Target, the UPF0122 protein DD782_04645 from a Bacillota bacterium: MLRENTLQQGAGGAQVETDRIVRLGLLYDFYGSLLTEKQRSVVERYCFDDLSLAEISAEEGNSRQAVHDLLQRVEELLENYEARLALIEKYHANQKTISEILASVKHLIELNPPAEIRSEIERLVQNVRLLQEED

Starting minibinder, 82 residues: MSFREAVRIIREELEEYAEENLSEEEAEEARRNLREVLGPGDGEPTREQKRAAKIGLAYLEQGYPPFFPRYLARVAERLRRR

Computed backbone of the complex, before any changes:
């Protein structure tokens, strides 16, 4: 498993901010087309430009509190879309299921099956991988 | 985990994803974007490079490999505009 407290140096707050950025980026990938240009801009600057709220405020000519409130409202809007549509949740569940199927297939191959059975297993792998490409 | 080790893991996972899922042109673009965002991975990292590595590992942990190249492309594009 790749998950460790890597690069972490005494900052639980830094991990919370990292999780926020990842979550916002994922929400943006699924639902960003439903946002206005102003809403997309604040998310992009925060997530992808690594700008603080103060820096975004300076670029847009708004108060820092106005930027904070906008970002928070966009987060709530995006999470509400996910609460109703569950696209991220469905993606996770599908990927988990696909991974489990491929792991079982790998185990079957390790049993050194006869060629006819191995051929059918390989066809199964190809069909399962088509589900991964649907995104 | 060190920054060097994090970059190595991220690079390996990107190559595995690219081999199965990206055209050669897309894979080369993803490699270029990774290099621009994280650097070579063997020097003293900037604060921004450390943060990007943490985000990259978080994407991998959460099972979203397809979205990591998109994240890299967005960040690299914005770095080039600076």
């Amino acid at each position: 498993m790749l998950r460790e407290n890597t690069l972490q140096q005494g900052a639980g707050g830094a991990q919370v901010e990292t999780d926020r950025i990842v979550r916002l980026g994922l929400l943006y990938d699924f639902y960003g087309s439903l946002l206005t240009e102003k809403q997309r801009s604040v998310v992009e600057r925060y997530c992808f430009d690594d700008l603080s709220l103060a820096e975004i405020s300076a670029e847009e000519g708004n108060s820092r509190q106005a930027v904070h409130d906008l970002l928070q409202r966009v987060e709530e809007l995006l999470e509400n879309y996910e609460a109703r549509l569950a696209l991220i949740e469905k993606y996770h569940a599908n990927q988990k299921t696909i991974s489990e199927i491929l792991a079982s297939v790998k185990h079957l191959i390790e049993l050194n099956p006869p060629a006819e059975i191995r051929s059918e297993i390989e066809r199964l792998v190809q069909n399962v991988r088509l589900l991964q490409e649907e995104d | 985990m060190s920054f060097r080790e994090a970059v190595r893991i991220i690079r390996e996972e990107l190559e595995e994803y690219a081999e199965e899922n990206l055209s050669e042109e897309e894979a080369e673009e993803a490699r270029r974007n990774l290099r621009e965002v994280l650097g070579p991975g063997d020097g003293e990292p900037t604060r921004e490079q450390k943060r990007a590595a943490k985000i990259g590992l978080a994407y991998l942990e959460q099972g979203y490999p397809p979205f990591f190249p998109r994240y890299l492309a967005r960040v690299a594009e914005r770095l080039r505009r600076r």

The site was mostly helical, with a nonpolar surface formed by target I21, V22, L26, F30, F48 and Y91 and acidic groups at target D29, E44, D49 and D50. The binder met it mainly through its third and fourth helices and the loop between them. All structures and effects described here were computed, by predicting each complex and assessing its interface, and none was measured. Each design was built from, and compared with, the best one so far, called the reference.

P66K, in binder helix 4, was predicted to be helpful. The proline had only grazed target Y91. The lysine packed against that ring and reached the target's C-terminus, forming a hydrogen bond to the E134 backbone and a salt bridge with D135. Binder L60 also gained contact with target L2. A long, positive side chain plausibly suited this acidic tail, and the design became the reference.

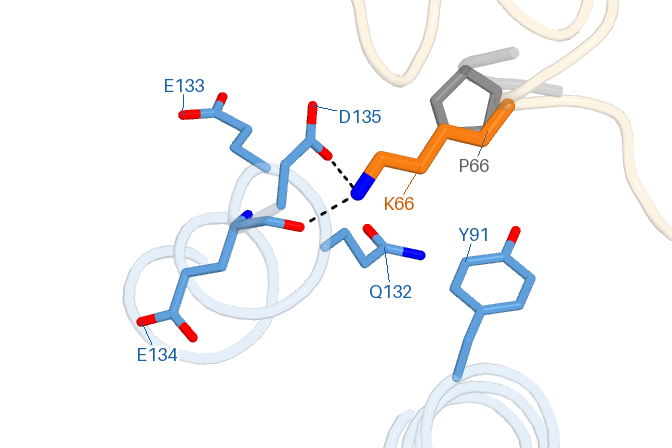
Binder P66K beside target Y91, E134 and D135, with the old side chain in gray, the new one in orange and target residues in blue. Throughout, dashed lines are the polar contacts of just the one model drawn; the text counts only contacts that most of the models share.

K54E, in helix 3, lowered predicted affinity. The lysine had lain at the fringe of target A14 and T18, whereas the glutamate rested on target L7. Binder R70 gained a salt bridge to target D29, but binder Q62 lost its hydrogen bond to target D19, and binder L60 left target L2. Reversing a positive charge may have been unfavorable against so acidic a site.

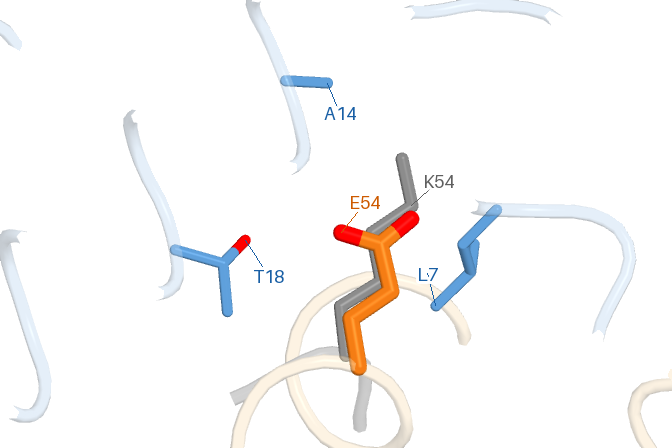
Binder K54E with target L7, A14 and T18.

L57V/R78K, spanning helices 3 and 4, was a predicted loss. V57 gave up the leucine's faint contact with target L2. R78 had packed against target E44, F48 and D49 and paired with both acids; the lysine kept the E44 salt bridge and D49 packing only. Binder R82 also lost its hydrogen bond to the target D49 backbone. Arginine's broad guanidinium group probably spanned these acids better, although the two mutations were not separated.

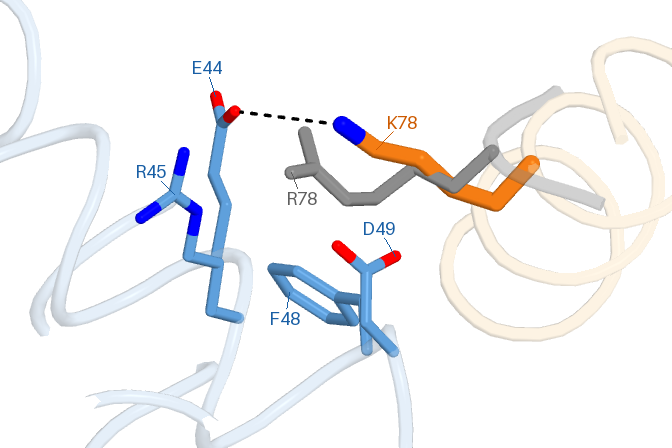
Binder R78K among target E44, R45, F48 and D49.

Q62R, in helix 3, was expected to hurt. The glutamine's hydrogen bond to target D19 became a salt bridge, with added packing on target D19 and V22, while binder L60 lost contact with target L2. The local contacts looked richer and did not explain the loss.

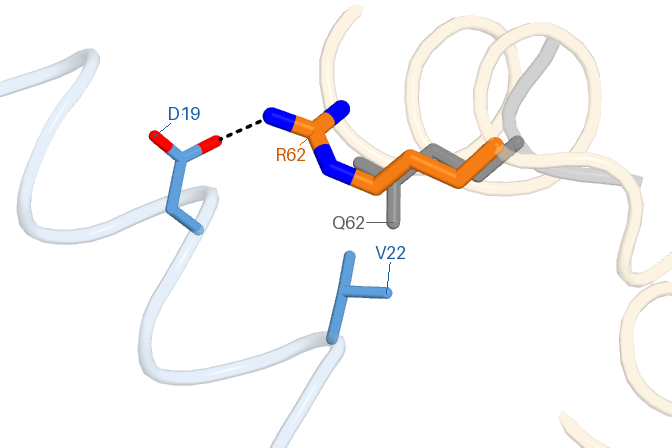
Binder Q62R next to target D19 and V22.

With E48P/R78E, predicted affinity fell steeply. In helix 3, the proline stayed as marginal to target D50 as the glutamate had been. In helix 4, E78 found a salt bridge with target R45 but set a negative charge beside target E44 and D49, the arginine's former partners. Binder R82 also came close to the like-charged target R45. Repulsion was a likely cause, though the proline could also have disturbed its helix.

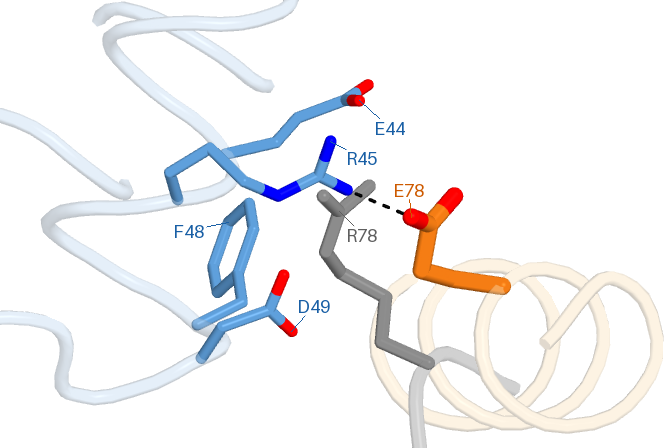
Binder R78E with target E44, R45, F48 and D49.

L57Y was predicted to be harmful. The helix 3 leucine had brushed target L2; the tyrosine made no lasting contact with the target, and binder L60 also came away from L2. The larger ring may have altered the binder's own packing, but such small interface changes left the cause uncertain.

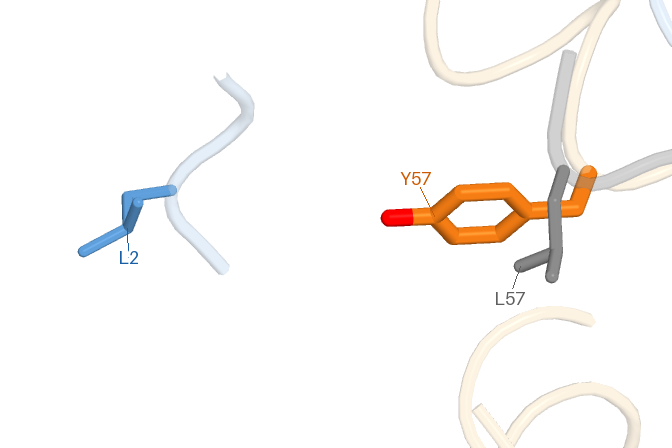
Binder L57Y and target L2.

L57F/R74Q brought a large predicted loss. F57 found no steady partner on the target. In helix 4, R74 had lain against target Y28 and F48 while forming a salt bridge with target D29, and the shorter, neutral glutamine retained only F48. Binder R70 took up a salt bridge to D29, while binder Q62 lost its bond to target D19. Losing the arginine's combination of charge and aromatic packing probably mattered, though L57F may have contributed.

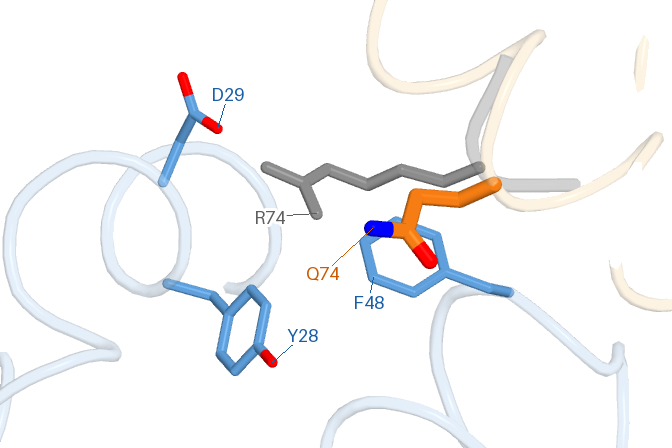
Binder R74Q alongside target Y28, D29 and F48.

Y64M/R82E was expected to hurt badly. In the loop between helices 3 and 4, methionine preserved the tyrosine's packing on target L26, Y91 and H92 but not its hydrogen bond to H92. At the binder's C-terminus, R82 had packed against target D49 and bonded to its backbone, whereas E82 held no stable contact, as might be expected of an acid facing an acid. Binder R78 also lost packing on target E44. Either mutation could have carried much of the cost.

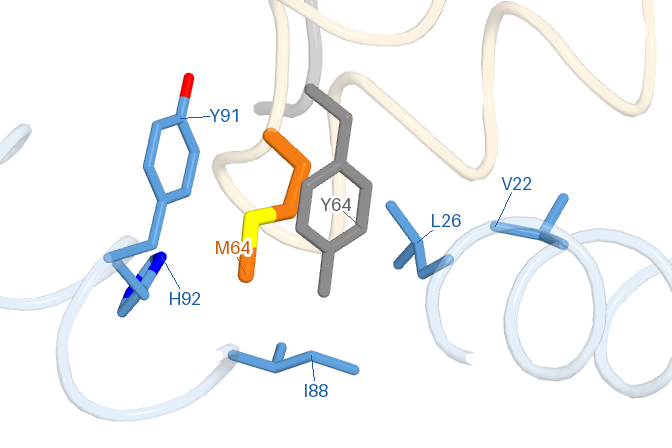
Binder Y64M with target V22, L26, I88, Y91 and H92.

Predicted affinity decreased with R74L. Like glutamine before it, leucine kept contact with target F48 but lost the Y28 packing and D29 salt bridge, and binder R70 again paired with target D29. Made alone, this mutation suggested that a nonpolar side chain was not enough at position 74, and that R70 could not fully stand in for the missing arginine.

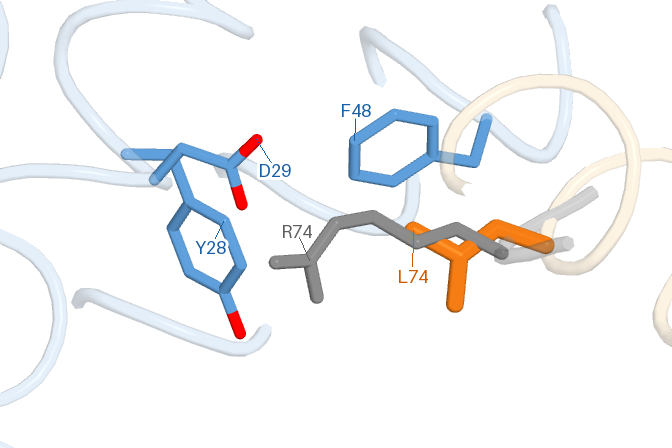
Binder R74L beside target Y28, D29 and F48.

Y71L/R82H was predicted to be very harmful. In the reference, Y71 of helix 4 had rested on target F48, and binder R82 had held target D49. The mutant could not be placed reliably on the target, so its contacts could not be interpreted. Weakening the hold on these adjacent target residues at once was a possible explanation.

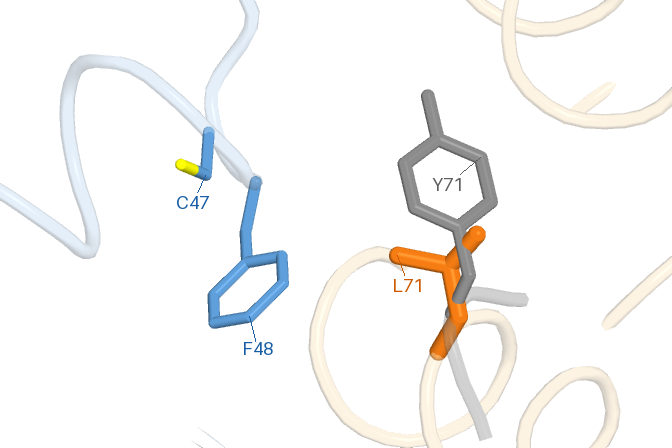
Binder Y71L with target C47 and F48.

E48Q/I55V, both in helix 3, raised predicted affinity. Q48 remained at the edge of target D50, and V55 packed against target I21 as the isoleucine had. Nearby, binder R47 gained a hydrogen bond to the target D50 backbone, and binder R51 gained packing on I21. Removing a negative charge near D50, trimming the side chain at 55, or both may have let the helix settle better. Binder L60 and Q62 lost their contacts with target L2 and D19, which suggested that neither was essential. Both mutations were carried into the new reference.

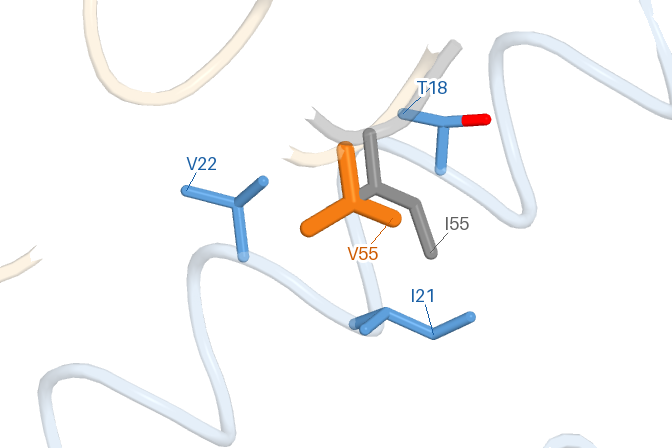
Binder I55V next to target T18, I21 and V22.

E20P/Q62F was a predicted loss. Position 20, in helix 1, only skimmed target R129 before and after. Q62 had been loosely near target D19, V22 and H92, and the phenylalanine was just as loosely near target L2, R3 and H92. New contacts from binder Q48 to target D50 and from binder R51 to the target Y46 backbone did not compensate. A proline within a helix and a poorly buried aromatic ring were both plausible liabilities.

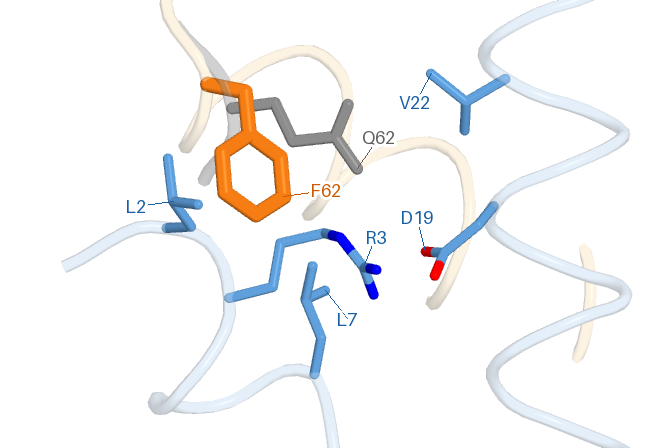
Binder Q62F with target L2, R3, L7, D19 and V22.

R51K, in helix 3, was predicted to be harmless, leaving the design about level with the reference. Lysine preserved the packing on target I21 and D50 and the salt bridge with D50, and it added a salt bridge to target E17. Binder Q62 regained its bond to target D19. Either long, positive side chain appeared to serve here, and the reference kept R51.

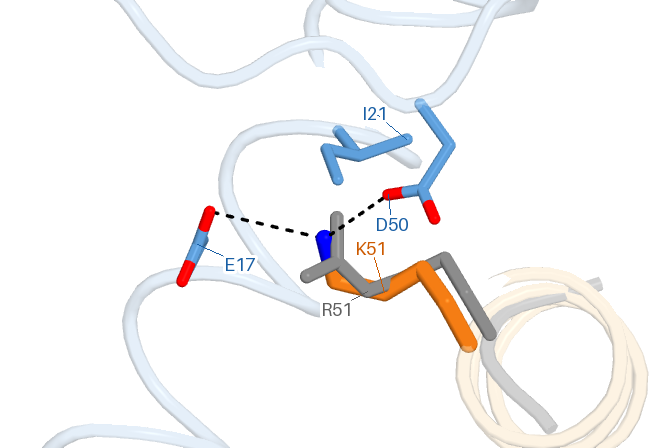
Binder R51K among target E17, I21 and D50.

Predicted affinity fell with V55I/Q62Y. The restored isoleucine still lay against target I21, but binder R51 lost its own packing there. The tyrosine replaced the glutamine's loose contacts with a hydrogen bond to target D19 and packing on target V22. As with Q62R, a larger residue at 62 made closer contacts without a better result, although here the reversal at 55 might have been responsible.

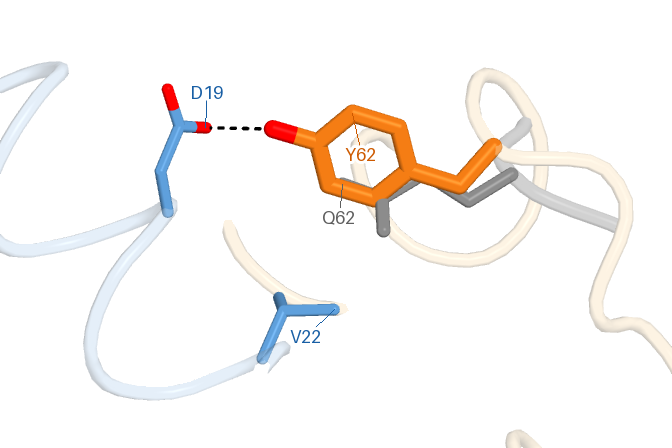
Binder Q62Y beside target D19 and V22.

R47K/R82Q was expected to hurt. R47, in helix 3, had formed salt bridges with target D50 and E55 and a hydrogen bond to the D50 backbone. Binder R82 had engaged target D49 through packing, a salt bridge and a backbone hydrogen bond. K47 and Q82 scarcely reached D50 and D49, respectively. Arginine's reach and multiple hydrogen-bond donors seemed to suit this acidic loop, though the share of each position was unresolved.

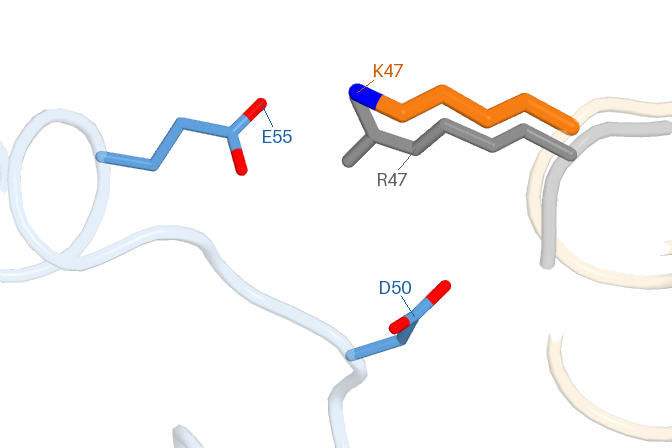
Binder R47K with target D50 and E55.

M1P/F67I was a predicted gain. Neither residue at the binder's N-terminus made a persistent target contact. In helix 4, isoleucine kept the phenylalanine's packing on target L26, D29 and F30 while giving up Y91. Further along the interface, binder Q48 gained packing on target D50 and a hydrogen bond to the target F48 backbone, and binder R51 bonded to the target A14 backbone. The smaller side chain at 67 may have allowed closer seating, but an effect of P1 could not be excluded. This design became the reference.

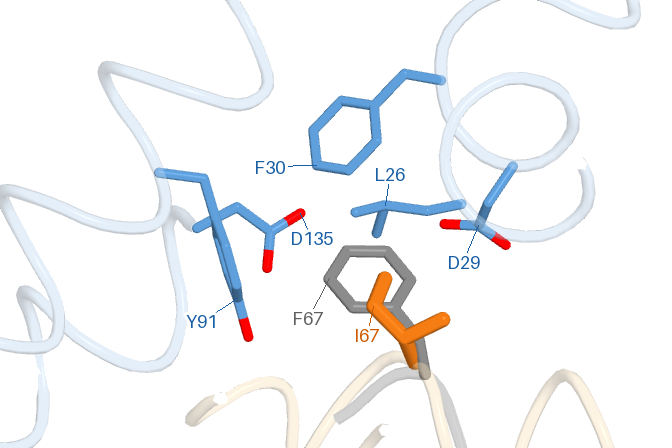
Binder F67I with target L26, D29, F30, Y91 and D135.

E19R/Y71F decreased predicted affinity. Position 19, in helix 1, had no steady target contact in either form, and F71 rested on target F48 as the tyrosine had. Binder E20 gained contact with target R129, while binder R51 lost its hydrogen bonds to target T18 and the A14 backbone. Those indirect losses may have mattered, since contacts at the mutated positions offered no explanation.

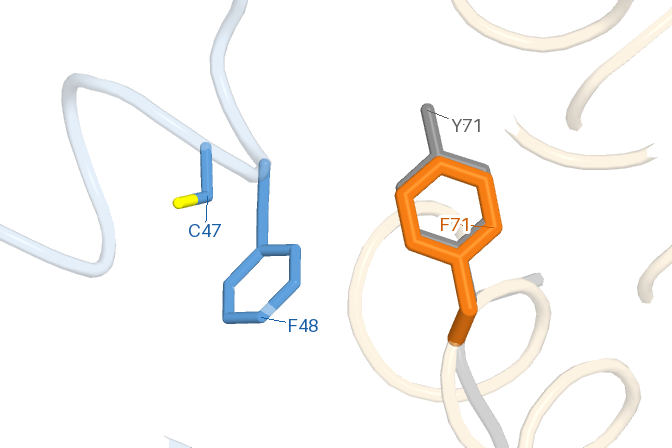
Binder Y71F next to target C47 and F48.

The best design overall carried M1P/E48Q/I55V/P66K/F67I. It showed a large predicted gain over the start, and its interface was modelled with confidence.

Final sequence: PSFREAVRIIREELEEYAEENLSEEEAEEARRNLREVLGPGDGEPTRQQKRAAKVGLAYLEQGYPKIFPRYLARVAERLRRR

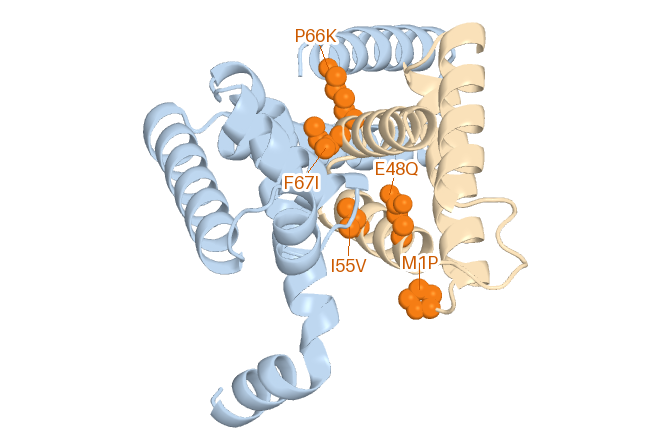
The whole final complex, with the target in pale blue, the binder in pale orange and side chains that differ from the start as orange spheres.

Taken together, the predictions favored a binder that met this target's acids with long, positive side chains. Binder R74 paired with target D29 while lying on Y28 and F48, binder R78 spanned target E44 and D49, and binder R47 and R82 held the target loop at D50 and D49. The case for arginine was clearest at 74, where it was replaced alone; at 47, 78 and 82 it rested on paired mutations. Position 51 accepted arginine or lysine. Lysine was preferred to proline at 66, near the target's acidic tail, although in the final model it only packed against D135.

The favored nonpolar contacts came from compact, branched side chains at binder 55, over target I21 and V22, and at binder 67, over target L26 and F30, each introduced alongside another mutation. Binder Y71 and V75 covered target F48, binder Y59 lay on target V22, and binder Y64 sat against target L26, I88, Y91 and H92. Neutral glutamine was retained at binder 48 and 62. The predictions disfavored designs with acids at binder 54, 78 or 82, shorter replacements for the arginines at 47, 74, 78 and 82, bulkier residues at 62, substitutions of L57, Y64 or Y71, or new prolines within helices.